Client: The target is DNA polymerase III subunit chi from Gammaproteobacteria: MPPRATEPAAAVATRIEFYVLATAGEAACLATACRLVDKARSQGLSVWIRTTSAAQSAAIDRELWTWRRGSFIAHRIHAPGRRPWPVLIGTGAPPESHRALLLNLADDVPDGFEACSRLIEIVDAREDILAASRARYKVYRDRGFAPSTVRL

The starting minibinder is: RSPVRVLSASYSYDRGGDEAEIRMELERDGRVFRVRARITYRDGLYTIRFSIENADLAIEAEFTLPTLREAFENAEEFPEEEIRRFLQ

Here is the predicted structure of the unmutated complex.
Amino acid sequence: MPPRATEPAAAVATRIEFYVLATAGEAACLATACRLVDKARSQGLSVWIRTTSAAQSAAIDRELWTWRRGSFIAHRIHAPGRRPWPVLIGTGAPPESHRALLLNLADDVPDGFEACSRLIEIVDAREDILAASRARYKVYRDRGFAPSTVRL
Amino acid sequence: RSPVRVLSASYSYDRGGDEAEIRMELERDGRVFRVRARITYRDGLYTIRFSIENADLAIEAEFTLPTLREAFENAEEFPEEEIRRFLQ
């Protein structure tokens, strides 16, 4: 299928990928998030991890510190005036420095995703999570994006 | 007094899993300091080795810490503390 702005010079729409897990549960989501962040960091990419709440931010922050021995993922929860690290966690839109990869753990369409090079959605097999993910997929499709699916 | 500013920072790590390196240029009162922090992991512990330099200062230091979090927090905090001490 041709791009929406047929063959525009240098314009690149956000690549959207849904990572769909066979198992249900937050732990599988967090483990997958850590693996994807690790891969992105090995490629030199900055990462914005988008969460729904402070509790979810604390959960992924804790997981990133402990998910694998020998991990060296510099990350922190984003706050005004705090020095940015290569991986930031927050509930809002990514700052300009962190638009290479938006990793969405929340259940709604992330503000500012169009300014990012990549958007990754992580979806586990819980029924409510699947339903919310289908709603976001439709929104992306309706806005002219062509999300792809990776089954794990 | 002016805060320590970060002029540049780069974070890299060896995907083989044994070390990371942080390079920073820090500035205070018009003075620029080059900082290198190398973090390695061995036998359950993280060792961070610092080099902090400018024309008038050369500091090397090493700490061994039980967690990655402490290692990265030290990578940020120790150079600032040393620069402030030097410029006091």

Consultant: All structures and binding outcomes here come from computation, and none from experiment.

Client: What happens with the binder mutations Tyr13 to Phe, Asp18 to Glu, Tyr41 to Phe and Glu80 to Tyr?

Consultant: They are predicted to be very damaging, leaving no reliable binding pose. Residues are the binder's unless I assign them to the target. In the starting design, our reference, Tyr13 on the first strand hydrogen-bonds to target Asp38, and helical Glu80 forms a salt bridge with target Arg83. Phe lacks the hydroxyl and Tyr the charge, so either loss could matter.

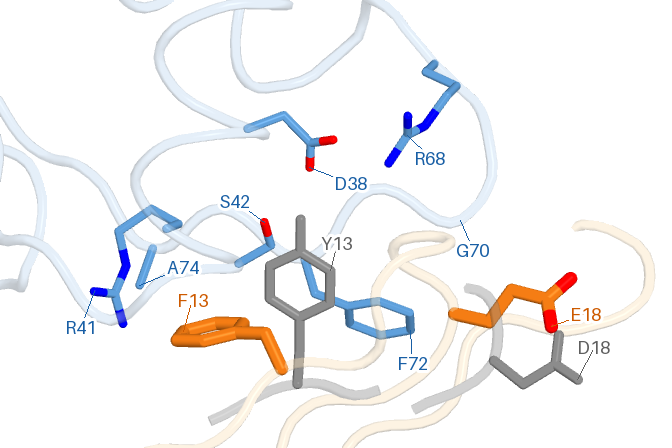
Tyr13 to Phe and Asp18 to Glu, overlaid on the reference pose near target Asp38, Arg41 and Phe72, with old side chains gray, new ones orange and target residues blue. These views use one predicted model apiece and draw its polar contacts as dashes; the text goes by what most predictions agree on, which may be fewer bonds.

Client: What about Asp18 to Glu, Arg69 to Leu and Glu73 to Gln?

Consultant: This mutant is expected to hurt badly, and its placement is uncertain. In the reference, Arg69 on the helix lies against target Trp65, while the other two only graze the target. Arginine suits an aromatic face, which leucine may cover less well.

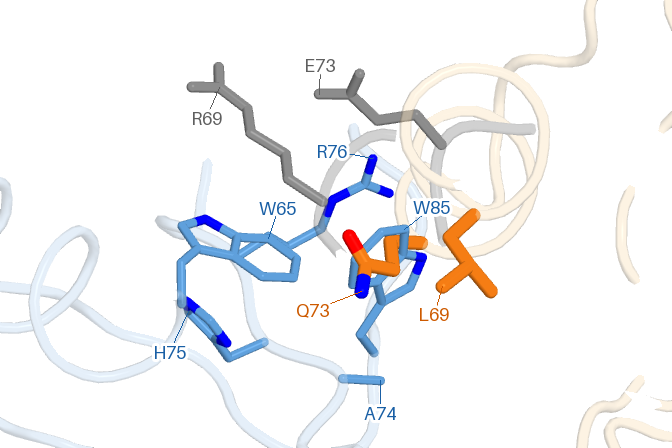
Arg69 to Leu and Glu73 to Gln, overlaid near target Trp65 and Trp85.

Client: And Arg15 to Pro, Phe72 to Leu and Glu80 to Asp?

Consultant: These are predicted to be advantageous, and the mutant becomes the reference. Pro15 keeps the loop's contact with target Ser42, and Asp80 still pairs with target Arg83. Leu72 gives up target Phe72 but retains target Trp65, Ala74 and Trp85. Tyr11 and Ile22 now reach target Trp85 too, perhaps because the smaller leucine lets the surfaces settle together.

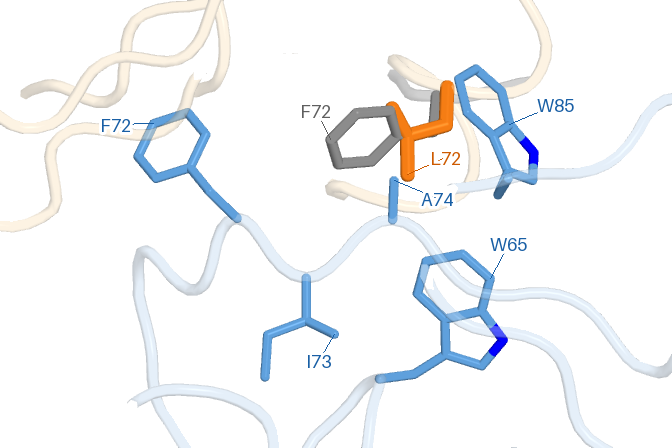
Phe72 to Leu among target Trp65, Phe72, Ala74 and Trp85.

Client: How do Tyr13 to Phe, Thr40 to Asp and Glu76 to Gln fare?

Consultant: The prediction is severe damage, with no dependable pose. Tyr13 again loses the hydroxyl that bonds to target Asp38, and neutral Gln cannot reproduce Glu76's salt bridge to target Arg76. Thr40 has little contact to lose.

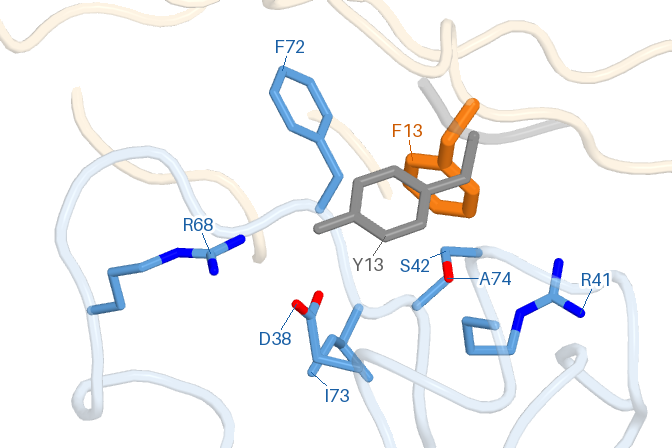
Tyr13 to Phe, overlaid near target Asp38, Arg41 and Phe72.

Client: Suppose we change Ile39 to Ala and Leu72 to Tyr?

Consultant: Expect that to hurt greatly, as the model cannot place the binder confidently. Ala would remove much of the third strand's Ile39 contact with target Phe72. Tyr may fit poorly between target Trp65 and Trp85, where leucine sits.

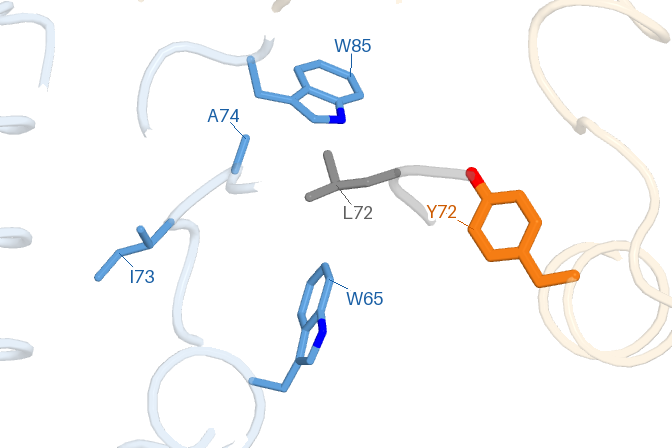
Leu72 to Tyr, overlaid near target Trp65, Ala74 and Trp85.

Client: What do Leu26 to Phe, Ile39 to Leu and Asp80 to Ile do?

Consultant: Heavy damage is predicted, and no convincing complex emerges. Ile cannot replace Asp80's salt bridge with target Arg83, a plausible cause. Leu26 only brushes that arginine, and position 39, against target Phe72, stays hydrophobic.

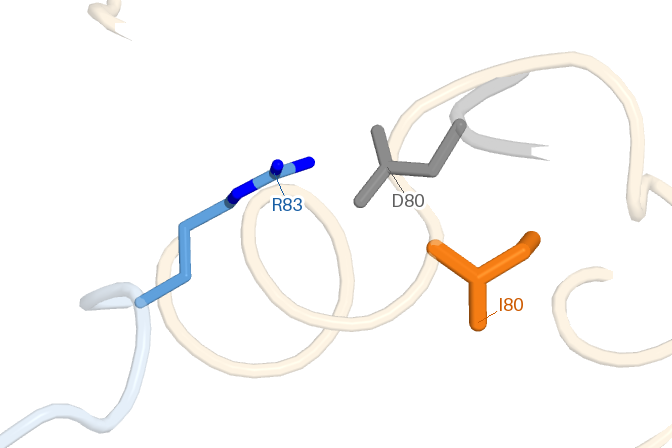
Asp80 to Ile, overlaid near target Arg83.

Client: Take Glu19 to Trp, Tyr46 to Ser, Arg69 to Met and Ala75 to Trp.

Consultant: That set is expected to hurt substantially, with the pose unresolved. Tyr46, on the fourth strand, covers target Phe72 and hydrogen-bonds to the backbone of target Gly70 and Ser71. Serine is probably too short for that job, though Arg69's contact with target Trp65 is also at stake.

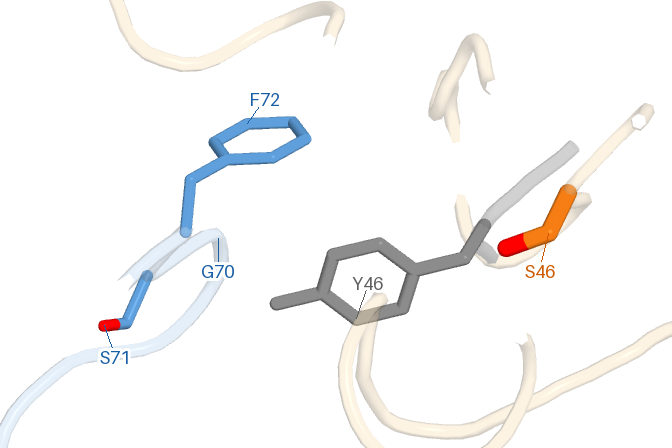
Tyr46 to Ser, overlaid near target Gly70, Ser71 and Phe72.

Client: How about Tyr13 to Thr, Pro15 to Ala, Arg69 to Phe and Glu76 to Ala?

Consultant: They are predicted to be highly damaging, giving no trustworthy pose. Thr probably cannot span target Asp38 and Phe72 as Tyr13 does, and Ala76 has no charge for target Arg76. The residues facing target Ser42 and Trp65 change too, so blame cannot be assigned.

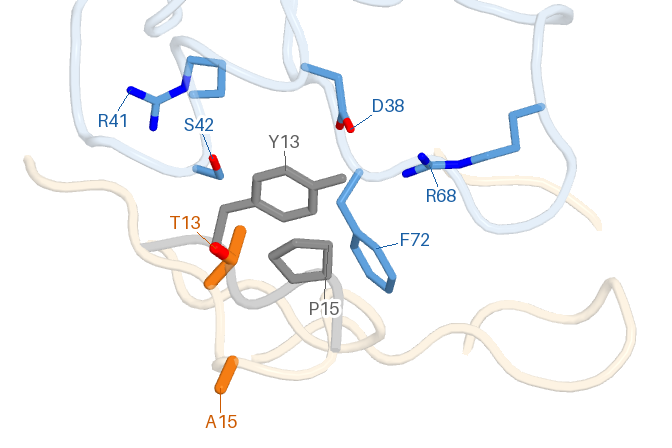
Tyr13 to Thr and Pro15 to Ala, overlaid near target Asp38, Ser42 and Phe72.

Client: And Tyr11 to Glu, Glu19 to Arg, Ala20 to Glu and Asp80 to Glu?

Consultant: These should hurt considerably, according to a prediction that finds no settled pose. Tyr11 rests on target Ala74, Trp85 and Pro86, and Ala20 on target Phe72. Putting charges against those nonpolar surfaces is probably costly. Glu80 is less suspect, since the starting design has it.

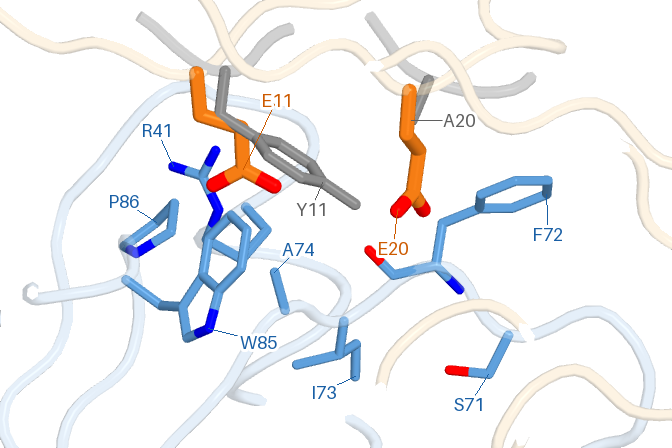
Tyr11 to Glu and Ala20 to Glu, overlaid near target Phe72, Trp85 and Pro86.

Client: What follows from Asp18 to Tyr and Glu19 to Gln?

Consultant: The pair is predicted to be very damaging, with no credible docking. Both second-strand residues merely skim target Phe72 in the reference, so the contacts do not explain this.

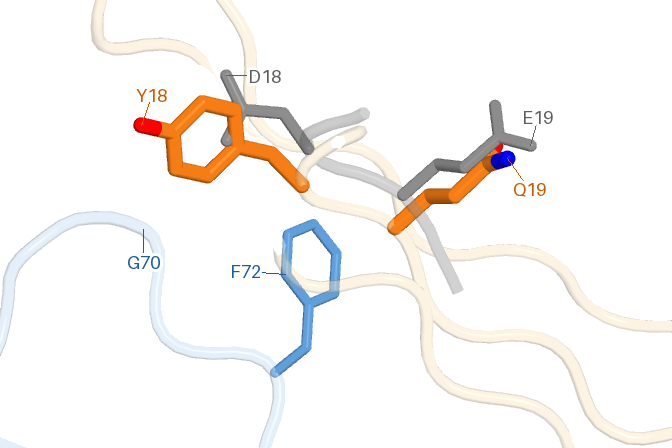
Asp18 to Tyr and Glu19 to Gln, overlaid near target Gly70 and Phe72.

Client: What about Ala9 to Arg and Tyr11 to Trp?

Consultant: This mutant is expected to help and takes over as the reference. Arg9 adds a hydrogen bond to the backbone of target Pro84, despite approaching the like-charged target Arg83. Trp11 drops the tyrosine's hydrogen bonds with target Arg41 and Phe72 but keeps target Ala74, Trp85 and Pro86, which its broader ring may cover better. Ile22 loses touch with target Trp85. Either mutation could supply the gain.

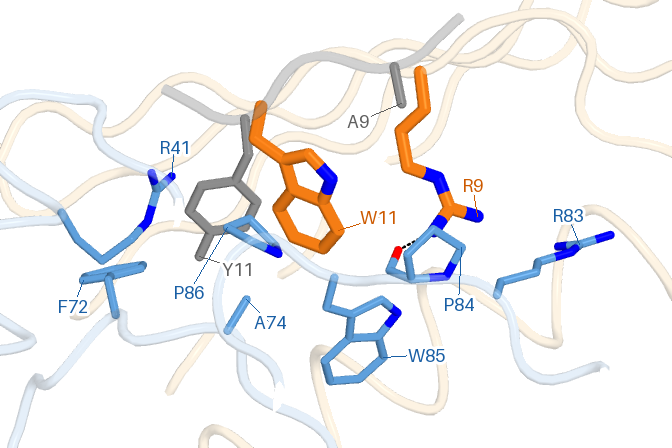
Ala9 to Arg and Tyr11 to Trp beside target Arg83, Pro84, Trp85 and Pro86.

Client: And Val4 to Gly, Leu68 to Tyr and Glu76 to Val?

Consultant: Major damage is predicted, and the pose becomes unreliable. Val removes the charge facing target Arg76, while Tyr may crowd Leu68's spot against target Trp65 and Phe72. Gly could loosen the loop where Val4's backbone bonds to target Arg83.

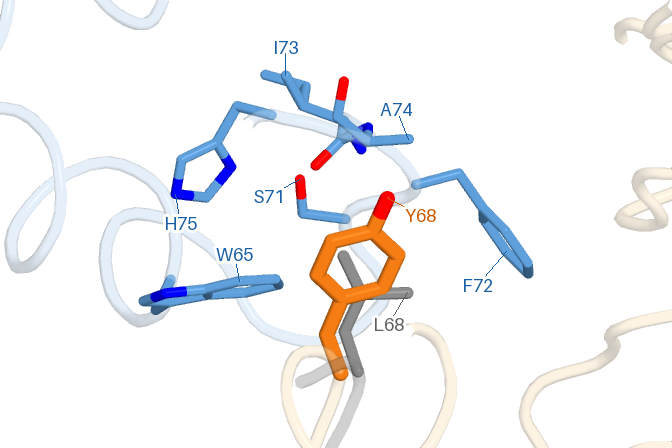
Leu68 to Tyr, overlaid near target Trp65 and Phe72.

Client: How do Trp11 to Tyr, Tyr13 to Gln and Tyr41 to Asn compare?

Consultant: They are predicted to be tolerated, about level with the reference, which stays. Tyr11 covers the same patch as Trp. Gln13 gives up target Arg41 and Ser42, and Asn41 gives up target Arg69, but both still touch target Phe72. They also hydrogen-bond to the target backbone, at Phe72 and Gly70 respectively, which may compensate for the lost rings.

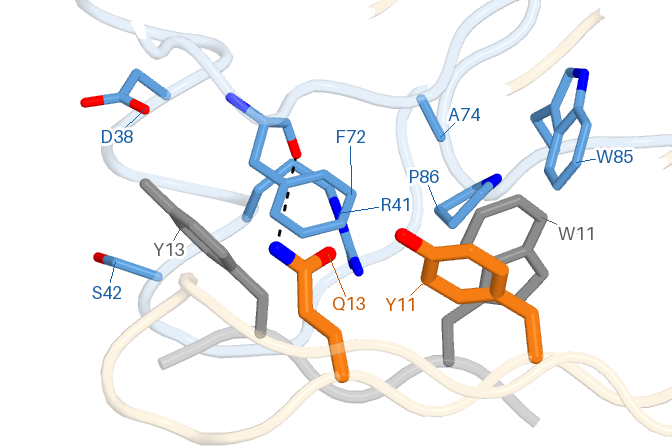
Trp11 to Tyr and Tyr13 to Gln near target Phe72, Trp85 and Pro86.

Client: What of Met24 to Glu, Arg28 to Ala, Ile39 to Leu and Leu68 to Ser?

Consultant: The combination is predicted to be advantageous, giving a new reference. Positions 24 and 28 make no lasting target contact. Leu39 and Ser68 both stay on target Phe72, though Ser68 leaves target Trp65. Asp18 gains a salt bridge with target Arg68 and Tyr13 reaches target Ile73, while Tyr46 loses some contact. Less bulk at 68 may allow this shift. Leu39 also appears in an earlier, heavily damaged mutant, so its companions evidently matter.

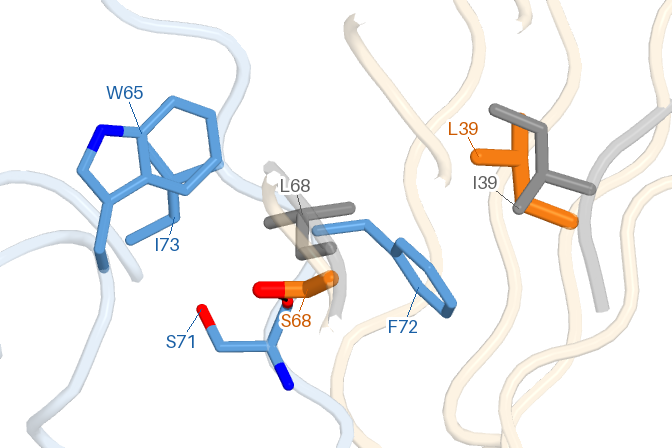
Leu68 to Ser and Ile39 to Leu near target Trp65 and Phe72.

Client: Consider Val4 to Trp, Val6 to Gln and Trp11 to Leu.

Consultant: They are expected to hurt severely, leaving the binder without a clear pose. Leu may be too small to replace an aromatic ring on target Ala74, Trp85 and Pro86. Both valines contact target Arg83, so their replacement could also contribute.

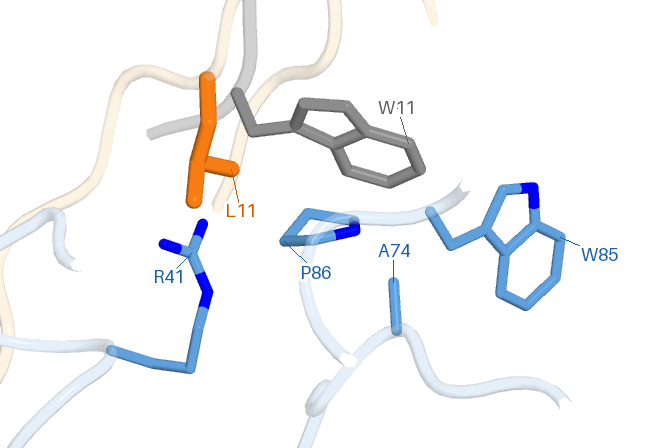
Trp11 to Leu, overlaid near target Ala74, Trp85 and Pro86.

Client: And Asp18 to Asn, Ser68 to Trp and Arg69 to Tyr?

Consultant: This mutant is predicted to be strongly damaging, with no firm placement. Asn cannot keep the salt bridge to target Arg68, and two large rings may overfill the space where Ser68 and Arg69 meet target Phe72 and Trp65.

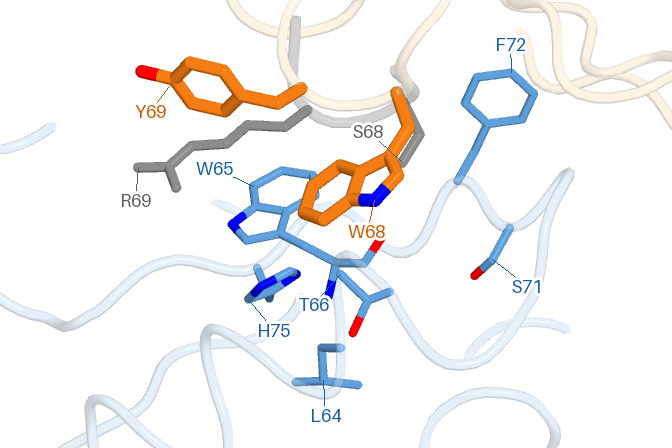
Ser68 to Trp and Arg69 to Tyr, overlaid near target Trp65 and Phe72.

Client: What happens with Asp18 to Ala, Arg69 to Glu and Leu72 to Val?

Consultant: A large loss is predicted: the set is damaging even though a pose survives. Ala18 loses the salt bridge to target Arg68. Glu69 still touches target Trp65, but without a positive charge to favor the ring. Both Val72 and Ser68 lose target Phe72, which Leu72 reaches in the current reference. A new salt bridge from Glu76 to target Arg83 apparently cannot compensate.

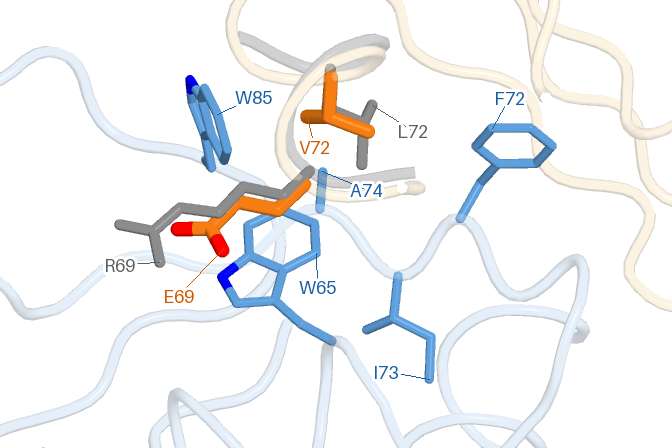
Leu72 to Val and Arg69 to Glu near target Trp65, Phe72 and Trp85.

Client: How about Gly17 to Ala, Asn74 to Glu and Glu77 to Arg?

Consultant: These are expected to help, and the mutant becomes the reference. None of these positions holds a steady target contact, before or after. Yet Tyr13 gains target Ser71 and a hydrogen bond to the backbone of target Phe72, while Tyr46 regains packing on target Gly70. The effect seems indirect, perhaps through a steadier loop or helix.

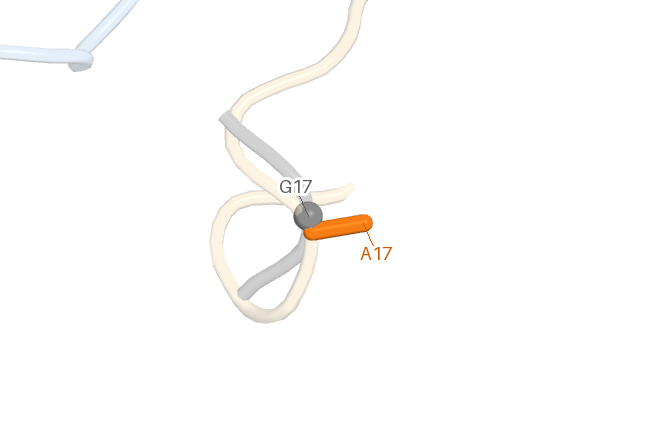
Gly17 to Ala, with no target residue close enough to draw.

Client: And Val6 to Leu, Asp18 to Gly and Ser68 to Lys?

Consultant: They are predicted to be damaging, though less drastically, so the reference stands. Leu6 keeps target Arg83, and Lys68 trades target Phe72 for packing on target Trp65 and hydrogen bonds to target Trp67, Arg68 and Ser71. However, Gly18 loses the salt bridge, Tyr13 leaves target Ile73, and Tyr46 shifts from target Gly70 to target Arg69. Those losses seem to outweigh the new bonds.

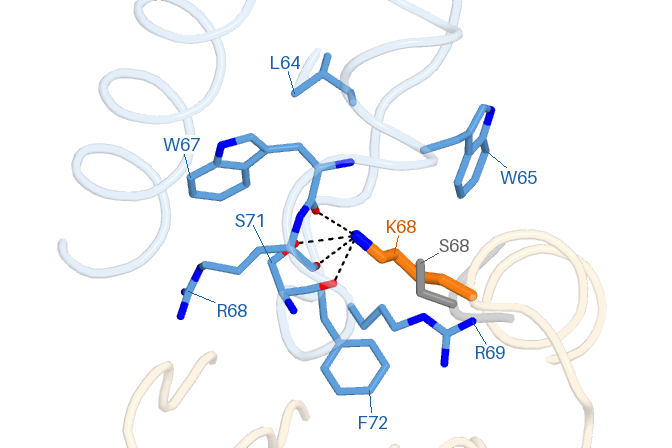
Ser68 to Lys near target Trp65, Trp67, Arg68 and Ser71.

Client: Which design comes out best overall?

Consultant: The reference that adds Ala17, Glu74 and Arg77 to the earlier retained mutations. It is predicted to bind far better than the start, with a confidently modelled interface.

Its sequence is: RSPVRVLSRSWSYDPGADEAEIREELEADGRVFRVRARLTYRDGLYTIRFSIENADLAIEAEFTLPTSREALEEAERFPDEEIRRFLQ

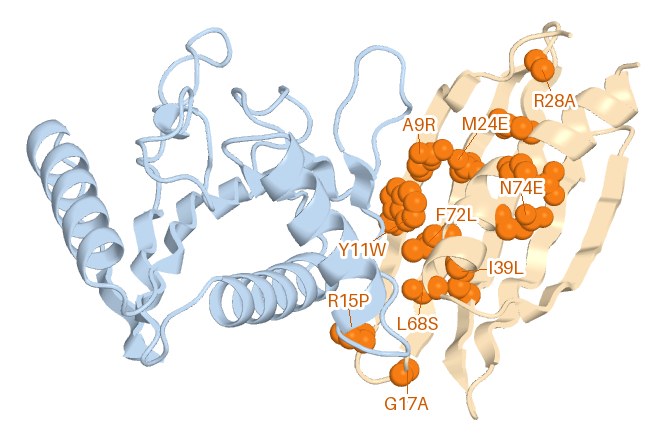
The whole final complex, with the target pale blue, the binder pale orange and side chains that differ from the start as orange spheres.

Client: So what does this target want from a binder?

Consultant: The predictions favor close packing around its exposed aromatic residues, although grouped mutations leave individual contributions uncertain. Target Phe72 is surrounded by Tyr13, Ala20, Leu39, Tyr41, Tyr46, Ser68 and Leu72. Position 11 favors an aromatic ring over target Trp85 and Pro86, position 72 a leucine between target Trp65 and Trp85, and position 69 an arginine on target Trp65. Positions 13 and 41 suit side chains that pack and can hydrogen-bond, with Gln and Asn tolerated there together.

Around that center, the predictions favor acids facing the target's arginines: Asp18 for target Arg68, Glu76 for target Arg76 and Asp80 for target Arg83. They argue against removing those charges, putting acids at 11 or 20, shortening Tyr46, or placing large rings at 68.